# Nanobody substitutions against a LytR/AlgR family regulator

The target is a LytR/AlgR family response regulator transcription factor from Saccharicrinis fermentans, possibly a single domain of it.

Target sequence: MNTEKVLLKNETCIKQVRYSDITHISICGDCSTFMLNDTSSFSLSKSLNEISKKLPDYFIRVNRNYIINSEHIQEFRYKSRKITLEGNITFTVSHRNLKLVKDTLSAISFNL

Starting nanobody, numbered sequentially along the chain: EVQLVESGGGLVQAGGSLRLSCVASGITLSNSLIAWYRQPPGNERDWVATIYGSKIRYADSVKGRFTVSRDNAKNTLYLQMNSLEPEDTATYYCWDNTNQIWGQGTLVTVSS

All structures and binding effects described here are computed predictions rather than measurements.

## 1. Asn97→Trp

What happens when the binder's CDR3 takes the substitution Asn97→Trp?

It is predicted to be severely damaging. Asn97 lies against Arg61, in a strand of the target, and hydrogen-bonds to its backbone. With tryptophan, no reliable binding pose emerges. The bulky indole probably cannot reproduce the close fit of a small amide against the strand. The starting design remains the baseline.

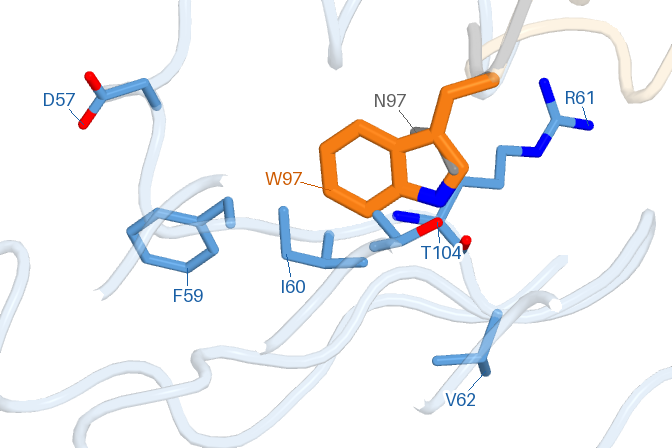
An overlay shows Asn97→Trp near target Ile60, Arg61 and Val62, with the old side chain gray, the new one orange and target residues blue. Throughout, dashed lines are the polar contacts of just the one model drawn; the discussion ignores those that don't recur across predictions.

## 2. Leu33→Ser

How does the binder fare with Leu33→Ser in CDR1?

This variant is far inferior by the score and is dropped. Leu33 rests against Thr104 on a target helix, whereas the serine variant cannot be placed with confidence. A short, polar side chain plausibly leaves that nonpolar contact unfilled.

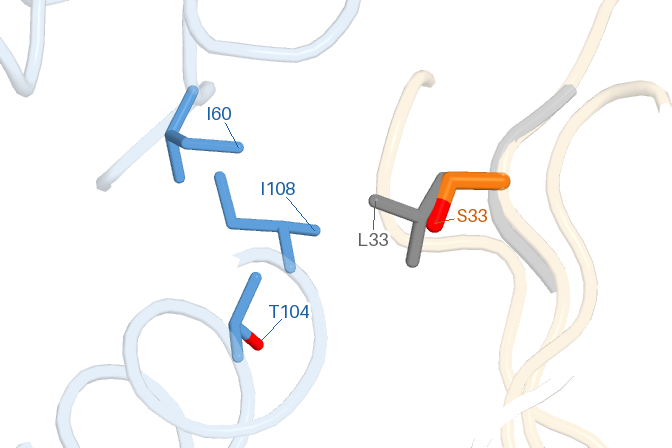
An overlay shows Leu33→Ser beside target Ile60, Thr104 and Ile108.

## 3. Gly53→Ser

What does Gly53→Ser do in the binder's CDR2?

The substitution is predicted to be advantageous. Glycine has no consistent contact with the target, but serine hydrogen-bonds to the target's loop residue Asp57 through both its backbone and its side chain. A small hydroxyl group suits an aspartate partner, and replacing glycine may also steady the CDR2 turn. This variant becomes the baseline.

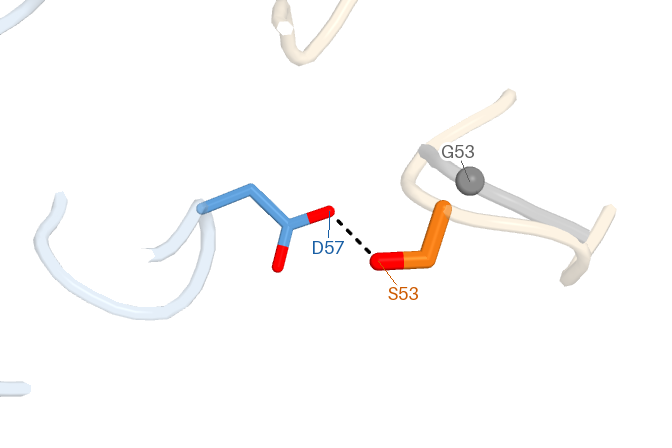
An overlay shows Gly53→Ser with target Asp57.

## 4. Tyr52→Met and Asn97→Tyr

What follows from pairing Tyr52→Met in CDR2 with Asn97→Tyr in CDR3?

The pair is predicted to be highly damaging. In the baseline, binder Tyr52 touches target Asp57 and Ile108 and hydrogen-bonds to the Ile108 backbone, while binder Asn97 bonds to the target's Arg61 backbone. The variant has no dependable pose. Methionine lacks the hydroxyl and tyrosine is much larger than asparagine, so either change could be responsible. Neither is kept.

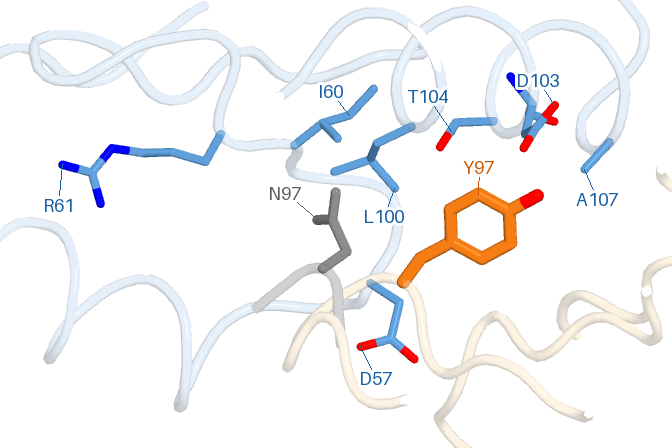
Asn97→Tyr is shown with target residues including Ile60, Arg61 and Thr104.

## 5. Thr50→Glu and Asn97→Arg

How does Thr50→Glu in CDR2 perform together with Asn97→Arg in CDR3?

By the score, the combination is greatly inferior, and the baseline stands. Binder Thr50 normally sits against the target's helical Ala107, and binder Asn97 against target Arg61; with both replaced, the complex is uncertain. Glutamate would bring a charge to a nonpolar contact, and arginine could crowd or repel Arg61. The two effects cannot be separated.

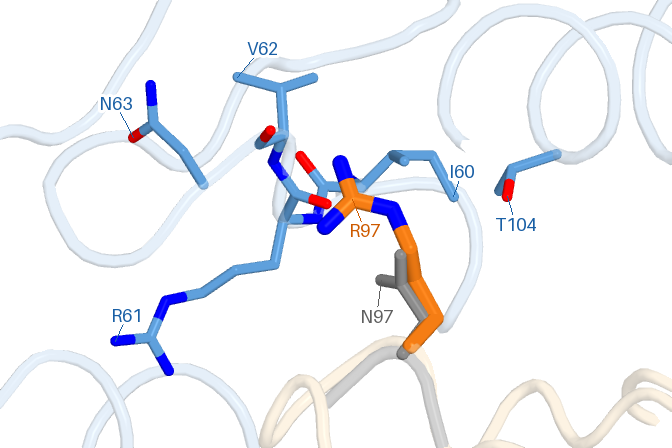
An overlay shows Asn97→Arg near target Arg61, Val62 and Asn63.

## 6. Arg57→Val

What is the effect of Arg57→Val in the binder's CDR2?

On this baseline it is predicted to be strongly damaging, and it is not adopted. The binder's Arg57 leans on target Ala107, and the valine variant yields no trustworthy pose. Valine has less reach, but that single contact does not readily explain so large a loss.

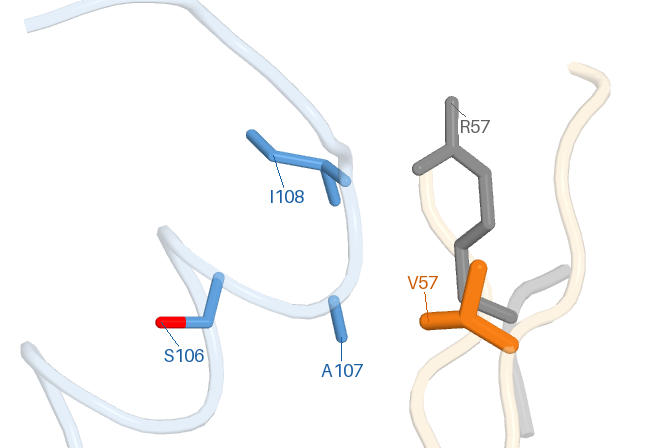
Arg57→Val is shown beside target Ser106, Ala107 and Ile108.

## 7. Tyr52→Lys

How does the binder respond to Tyr52→Lys in CDR2?

The variant is far inferior by the score, so tyrosine stays. Its ring contacts target Asp57 and Ile108, and its hydroxyl can supply the bond to the Ile108 backbone. Lysine might seem a good partner for the aspartate, yet no convincing pose results. A flexible, charged chain is probably a poor replacement for a flat ring against isoleucine.

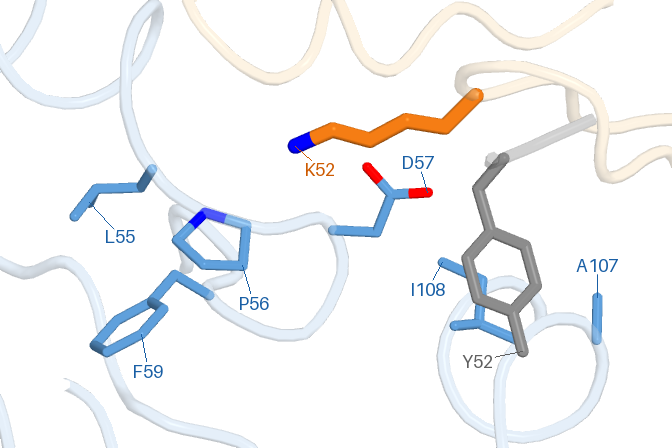
Tyr52→Lys is shown with target residues including Asp57, Ala107 and Ile108.

## 8. Ser53→Arg

What comes of Ser53→Arg in the binder's CDR2?

The substitution is predicted to be damaging. Arginine still touches target Asp57, but both of serine's hydrogen bonds disappear and no salt bridge replaces them. New bonds elsewhere, from binder Tyr37 to target Asp103 and from binder Arg57 to the target's Ser106 backbone, do not compensate. Short-range geometry seems to matter more here than opposite charge, and serine is retained.

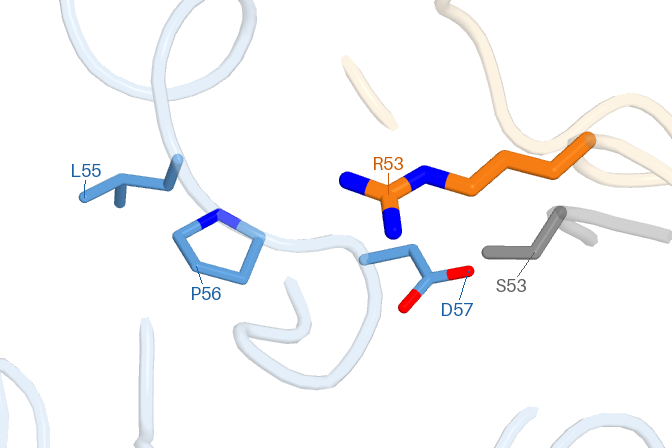
Ser53→Arg is shown near target Leu55, Pro56 and Asp57.

## 9. Leu33→Ile

How does Leu33→Ile in CDR1 compare with the baseline?

It is predicted to be severely damaging and is set aside. The binder's leucine contacts target Thr104, while its isomer leaves the pose unresolved. Given the serine result as well, the site appears to need both nonpolar bulk and a suitable shape. Isoleucine branches nearer the backbone, which may spoil the fit.

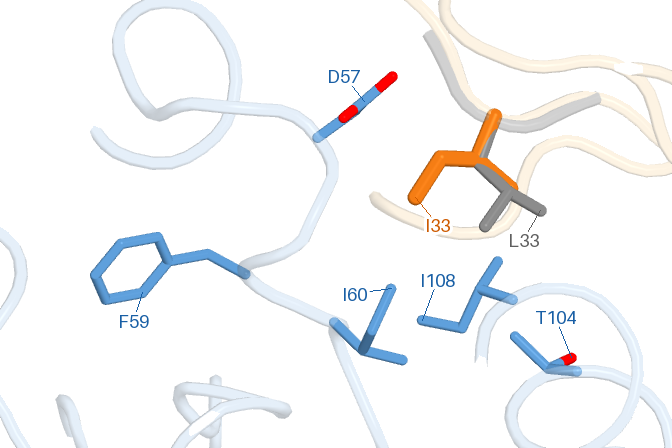
An overlay shows Leu33→Ile near target Ile60, Thr104 and Ile108.

## 10. Ser32→Lys

What does Ser32→Lys do in the binder's CDR1?

The variant is superior by the score. Serine makes no lasting target contact, whereas lysine lies along target Lys53 and hydrogen-bonds to the backbone of target Ser52 and Lys53. Its length presumably lets the amino group reach the carbonyl oxygens of this helix, despite the like charge nearby. Lys32 joins Ser53 in the binder's new baseline.

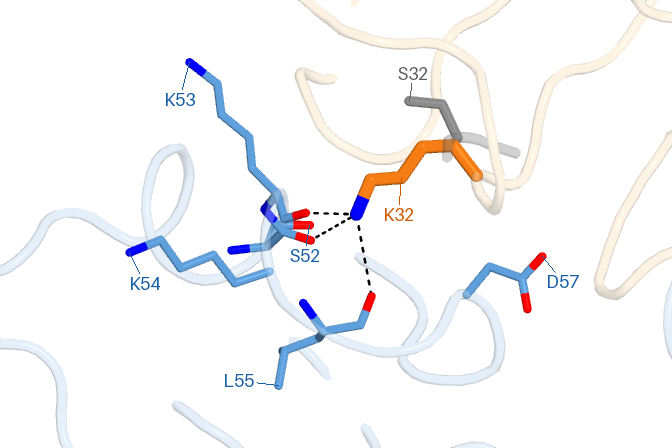
Ser32→Lys is shown with target residues including Ser52, Lys53 and Lys54.

## 11. Arg57→Asn

What happens with Arg57→Asn in the binder's CDR2?

The change is predicted to be tolerated, with essentially no gain or loss. Asparagine keeps arginine's contact with target Ala107 and adds a hydrogen bond to that residue's backbone. Neither a long chain nor a positive charge seems essential here. With no clear advantage, the baseline keeps arginine.

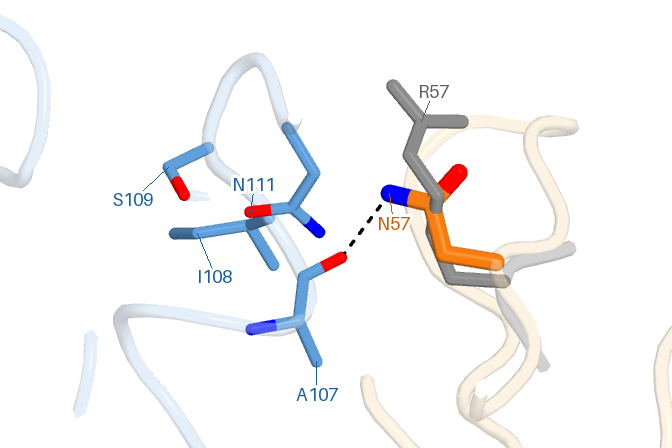
Arg57→Asn is shown beside target Ala107, Ile108, Ser109 and Asn111.

## 12. Lys32→Phe

How does the binder fare with Lys32→Phe in CDR1?

This variant is greatly inferior by the score and has no credible pose, so lysine stays. Phenylalanine cannot make lysine's hydrogen bonds to the backbone of target Ser52 and Lys53. The earlier serine also lacked those bonds yet allowed a pose, which suggests that the rigid ring itself fits poorly.

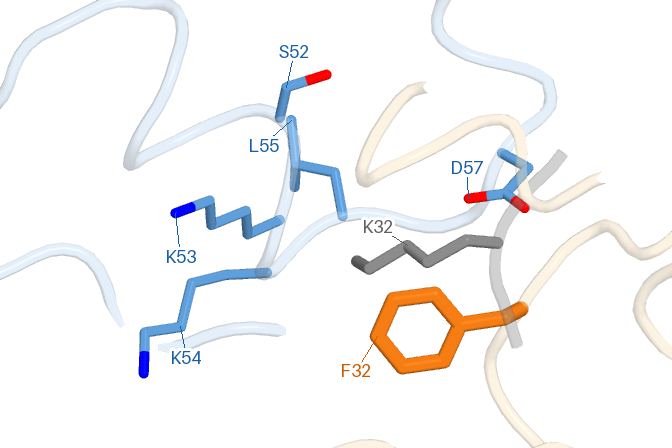
Lys32→Phe is shown near target Ser52, Lys53 and Asp57.

## 13. Arg57→Val and Thr98→Ser

What results from combining Arg57→Val in CDR2 with Thr98→Ser in CDR3?

Together they are predicted to be advantageous, and both enter the baseline. Valine only grazes target Ala107 and Asn111, where arginine rested on Ala107. Binder Thr98 lay against target Ser52 and Lys53, with its backbone bonded to target Arg61. Serine gives up that packing, keeps the bond and adds another from its backbone to target Ser52.

Losing a methyl group may let CDR3 settle closer, but neither substitution can take sole credit. Valine was damaging in variant 6, before the binder had Lys32 or Ser98, so its effect appears to depend on context.

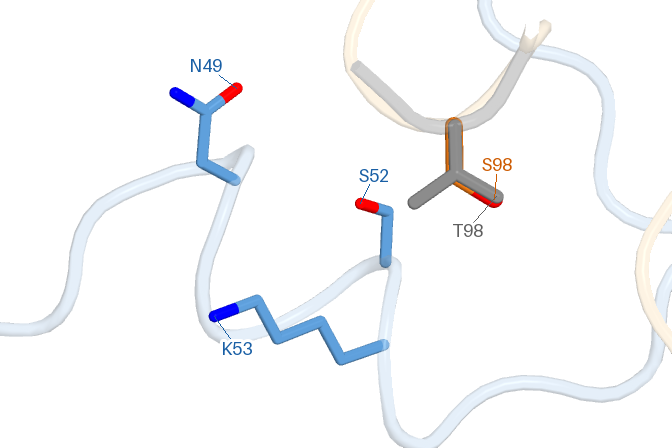
Thr98→Ser is shown with target Asn49, Ser52 and Lys53.

## 14. Leu33→Phe

What is the effect of Leu33→Phe in the binder's CDR1?

It is inferior by the score, and leucine is kept. The ring extends the contact from target Thr104 to Ile60 and Ile108, and binder Ser98 gains a side-chain hydrogen bond to target Ser52. These additions do not explain the decline, though the larger ring may strain the fit. More contacts need not mean stronger predicted binding.

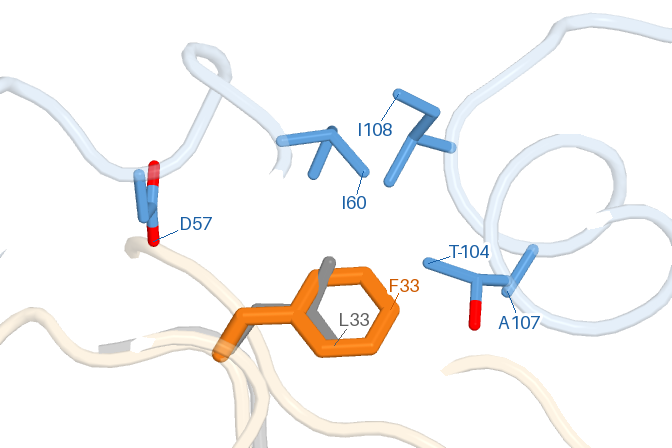
Leu33→Phe is shown with target residues including Ile60, Thr104 and Ile108.

## 15. Ser98→Pro and Gln100→His

How does the binder's CDR3 respond to Ser98→Pro with Gln100→His?

The pair is predicted to be highly damaging and is discarded. The backbone of binder Ser98 bonds to target Ser52 and Arg61, while binder Gln100 bonds to the Arg61 backbone and contacts Arg61 and Asn63. The variant finds no reliable pose. Proline has no backbone NH and histidine lacks glutamine's flexible reach, so either could disrupt this network.

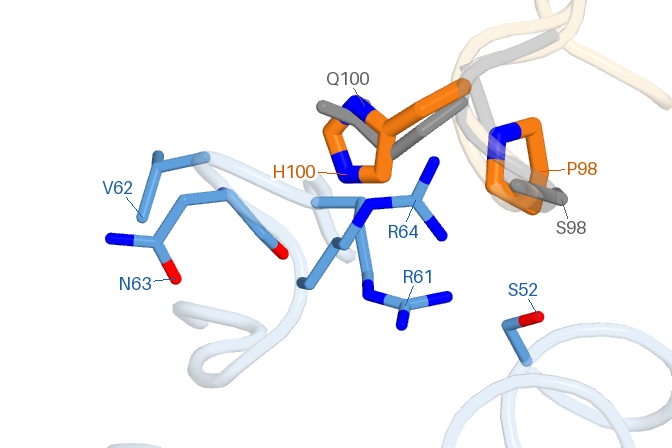
An overlay shows Ser98→Pro and Gln100→His near target Ser52, Arg61 and Asn63.

## 16. Asn99→His

What does Asn99→His do in the binder's CDR3?

It is predicted to be tolerated, scoring about level with the baseline, which is unchanged. Asparagine merely brushes target Asn49, Lys53 and Arg61. Histidine sits against Asn49 and Lys53 and hydrogen-bonds to the Asn49 backbone. This may be a peripheral position where extra contacts count for little.

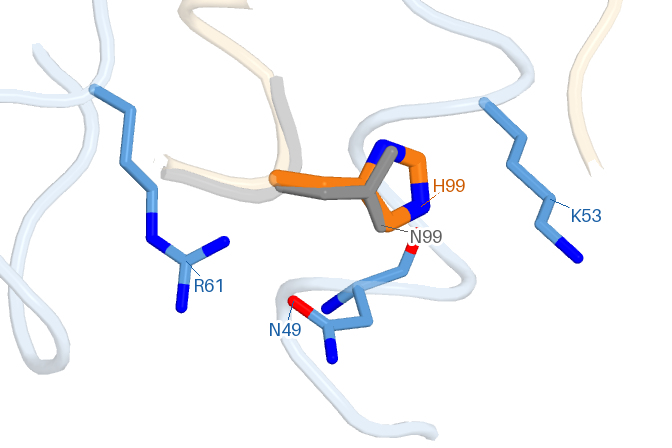
Asn99→His is shown beside target Asn49, Lys53 and Arg61.

## 17. Tyr52→Phe and Ser98→Gly

What follows from Tyr52→Phe in CDR2 together with Ser98→Gly in CDR3?

The score places this variant far below the baseline, and neither change is kept. No confident placement remains. Phenylalanine preserves the ring that meets target Ile108 but lacks the hydroxyl for bonding to its backbone. Glycine could still make backbone bonds to target Ser52 and Arg61, but may loosen the loop. Either or both could account for the loss.

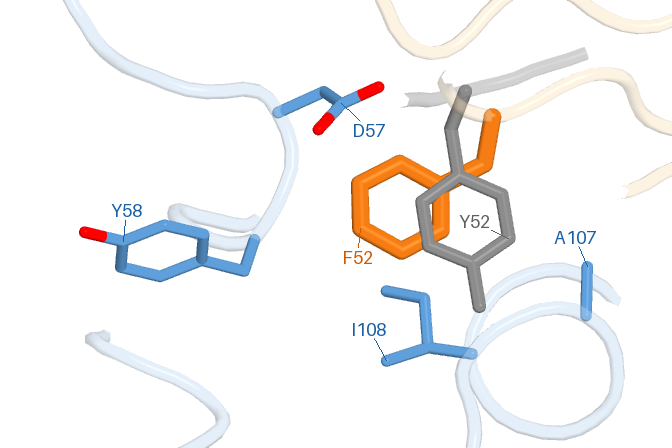
Tyr52→Phe is shown near target Asp57, Ala107 and Ile108.

## 18. Val57→Ile

How does Val57→Ile in the binder's CDR2 compare with the baseline?

The substitution is predicted to be strongly damaging, so valine remains. Valine makes only glancing contact with target Ala107 and Asn111, yet one added carbon leaves the pose uncertain. Size alone is an unlikely cause, since the larger arginine fit earlier baselines. The contacts offer no clear explanation.

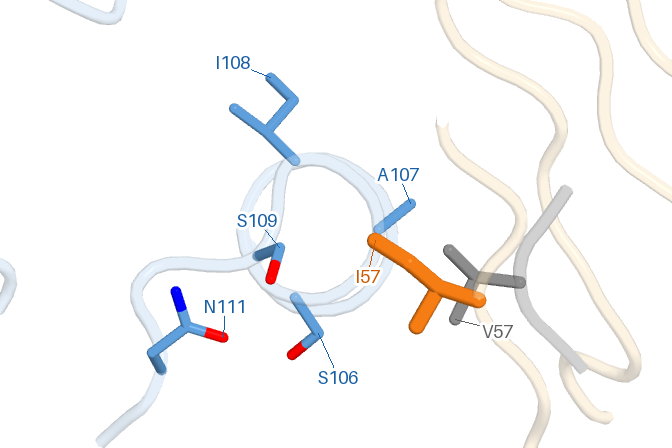
Val57→Ile is shown with target residues including Ala107, Ile108 and Asn111.

## 19. Asn97→Gln

What happens with Asn97→Gln in the binder's CDR3?

The variant is far inferior by the score and is not carried forward. The binder adopts a different pose: in place of asparagine's contacts with target Arg61, glutamine bonds to target Thr104 and the Asp57 backbone and touches target Leu100. Every replacement tried here is larger than asparagine, which suggests that the original pose needs a short side chain.

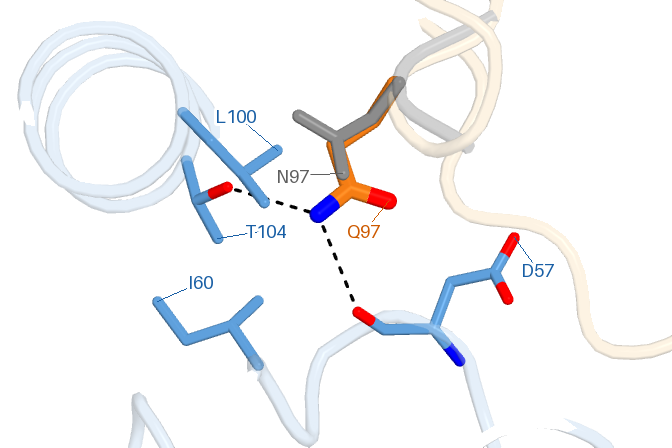
An overlay shows Asn97→Gln with target Asp57, Ile60, Leu100 and Thr104.

## What this target favors

The best design is variant 13, which carries Ser32→Lys, Gly53→Ser, Arg57→Val and Thr98→Ser. It is far superior to the start by the score, and its interface is predicted with confidence.

Final sequence: EVQLVESGGGLVQAGGSLRLSCVASGITLSNKLIAWYRQPPGNERDWVATIYSSKIVYADSVKGRFTVSRDNAKNTLYLQMNSLEPEDTATYYCWDNSNQIWGQGTLVTVSS

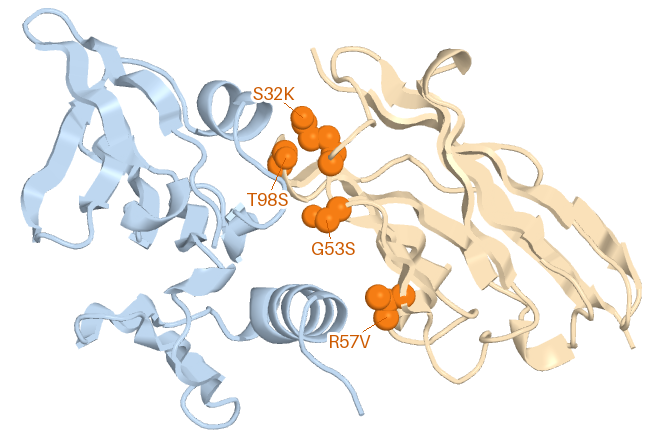
The final complex shows the target in pale blue and the binder in pale orange, with side chains that differ from the start as orange spheres.

The predictions favor a binder that covers the target's helical face with nonpolar and aromatic groups. Binder Leu33 meets target Thr104, Thr50 meets Ala107, and Tyr52 both contacts Ile108 and bonds to its backbone. Binder Tyr37, Trp47, Trp95 and Trp102 cover target Leu100, Asp103 and Ala107, and the backbone of binder Arg45 bonds to target Lys99, although these five positions are never varied.

Beside that face, the predictions favor polar groups of the right length: binder Asn97, Ser98 and Gln100 around target Arg61, a small serine at binder position 53 for target Asp57, and a long lysine at binder position 32 for the target's Lys53 backbone. Binder position 99 accepts asparagine or histidine, while position 57 depends on context.

On the binder, the predictions argue against enlarging Asn97, replacing Leu33 or Tyr52, and placing phenylalanine at 32, arginine at 53 or isoleucine at 57. Shape and well-placed hydrogen bonds appear to matter more than added bulk or complementary charge.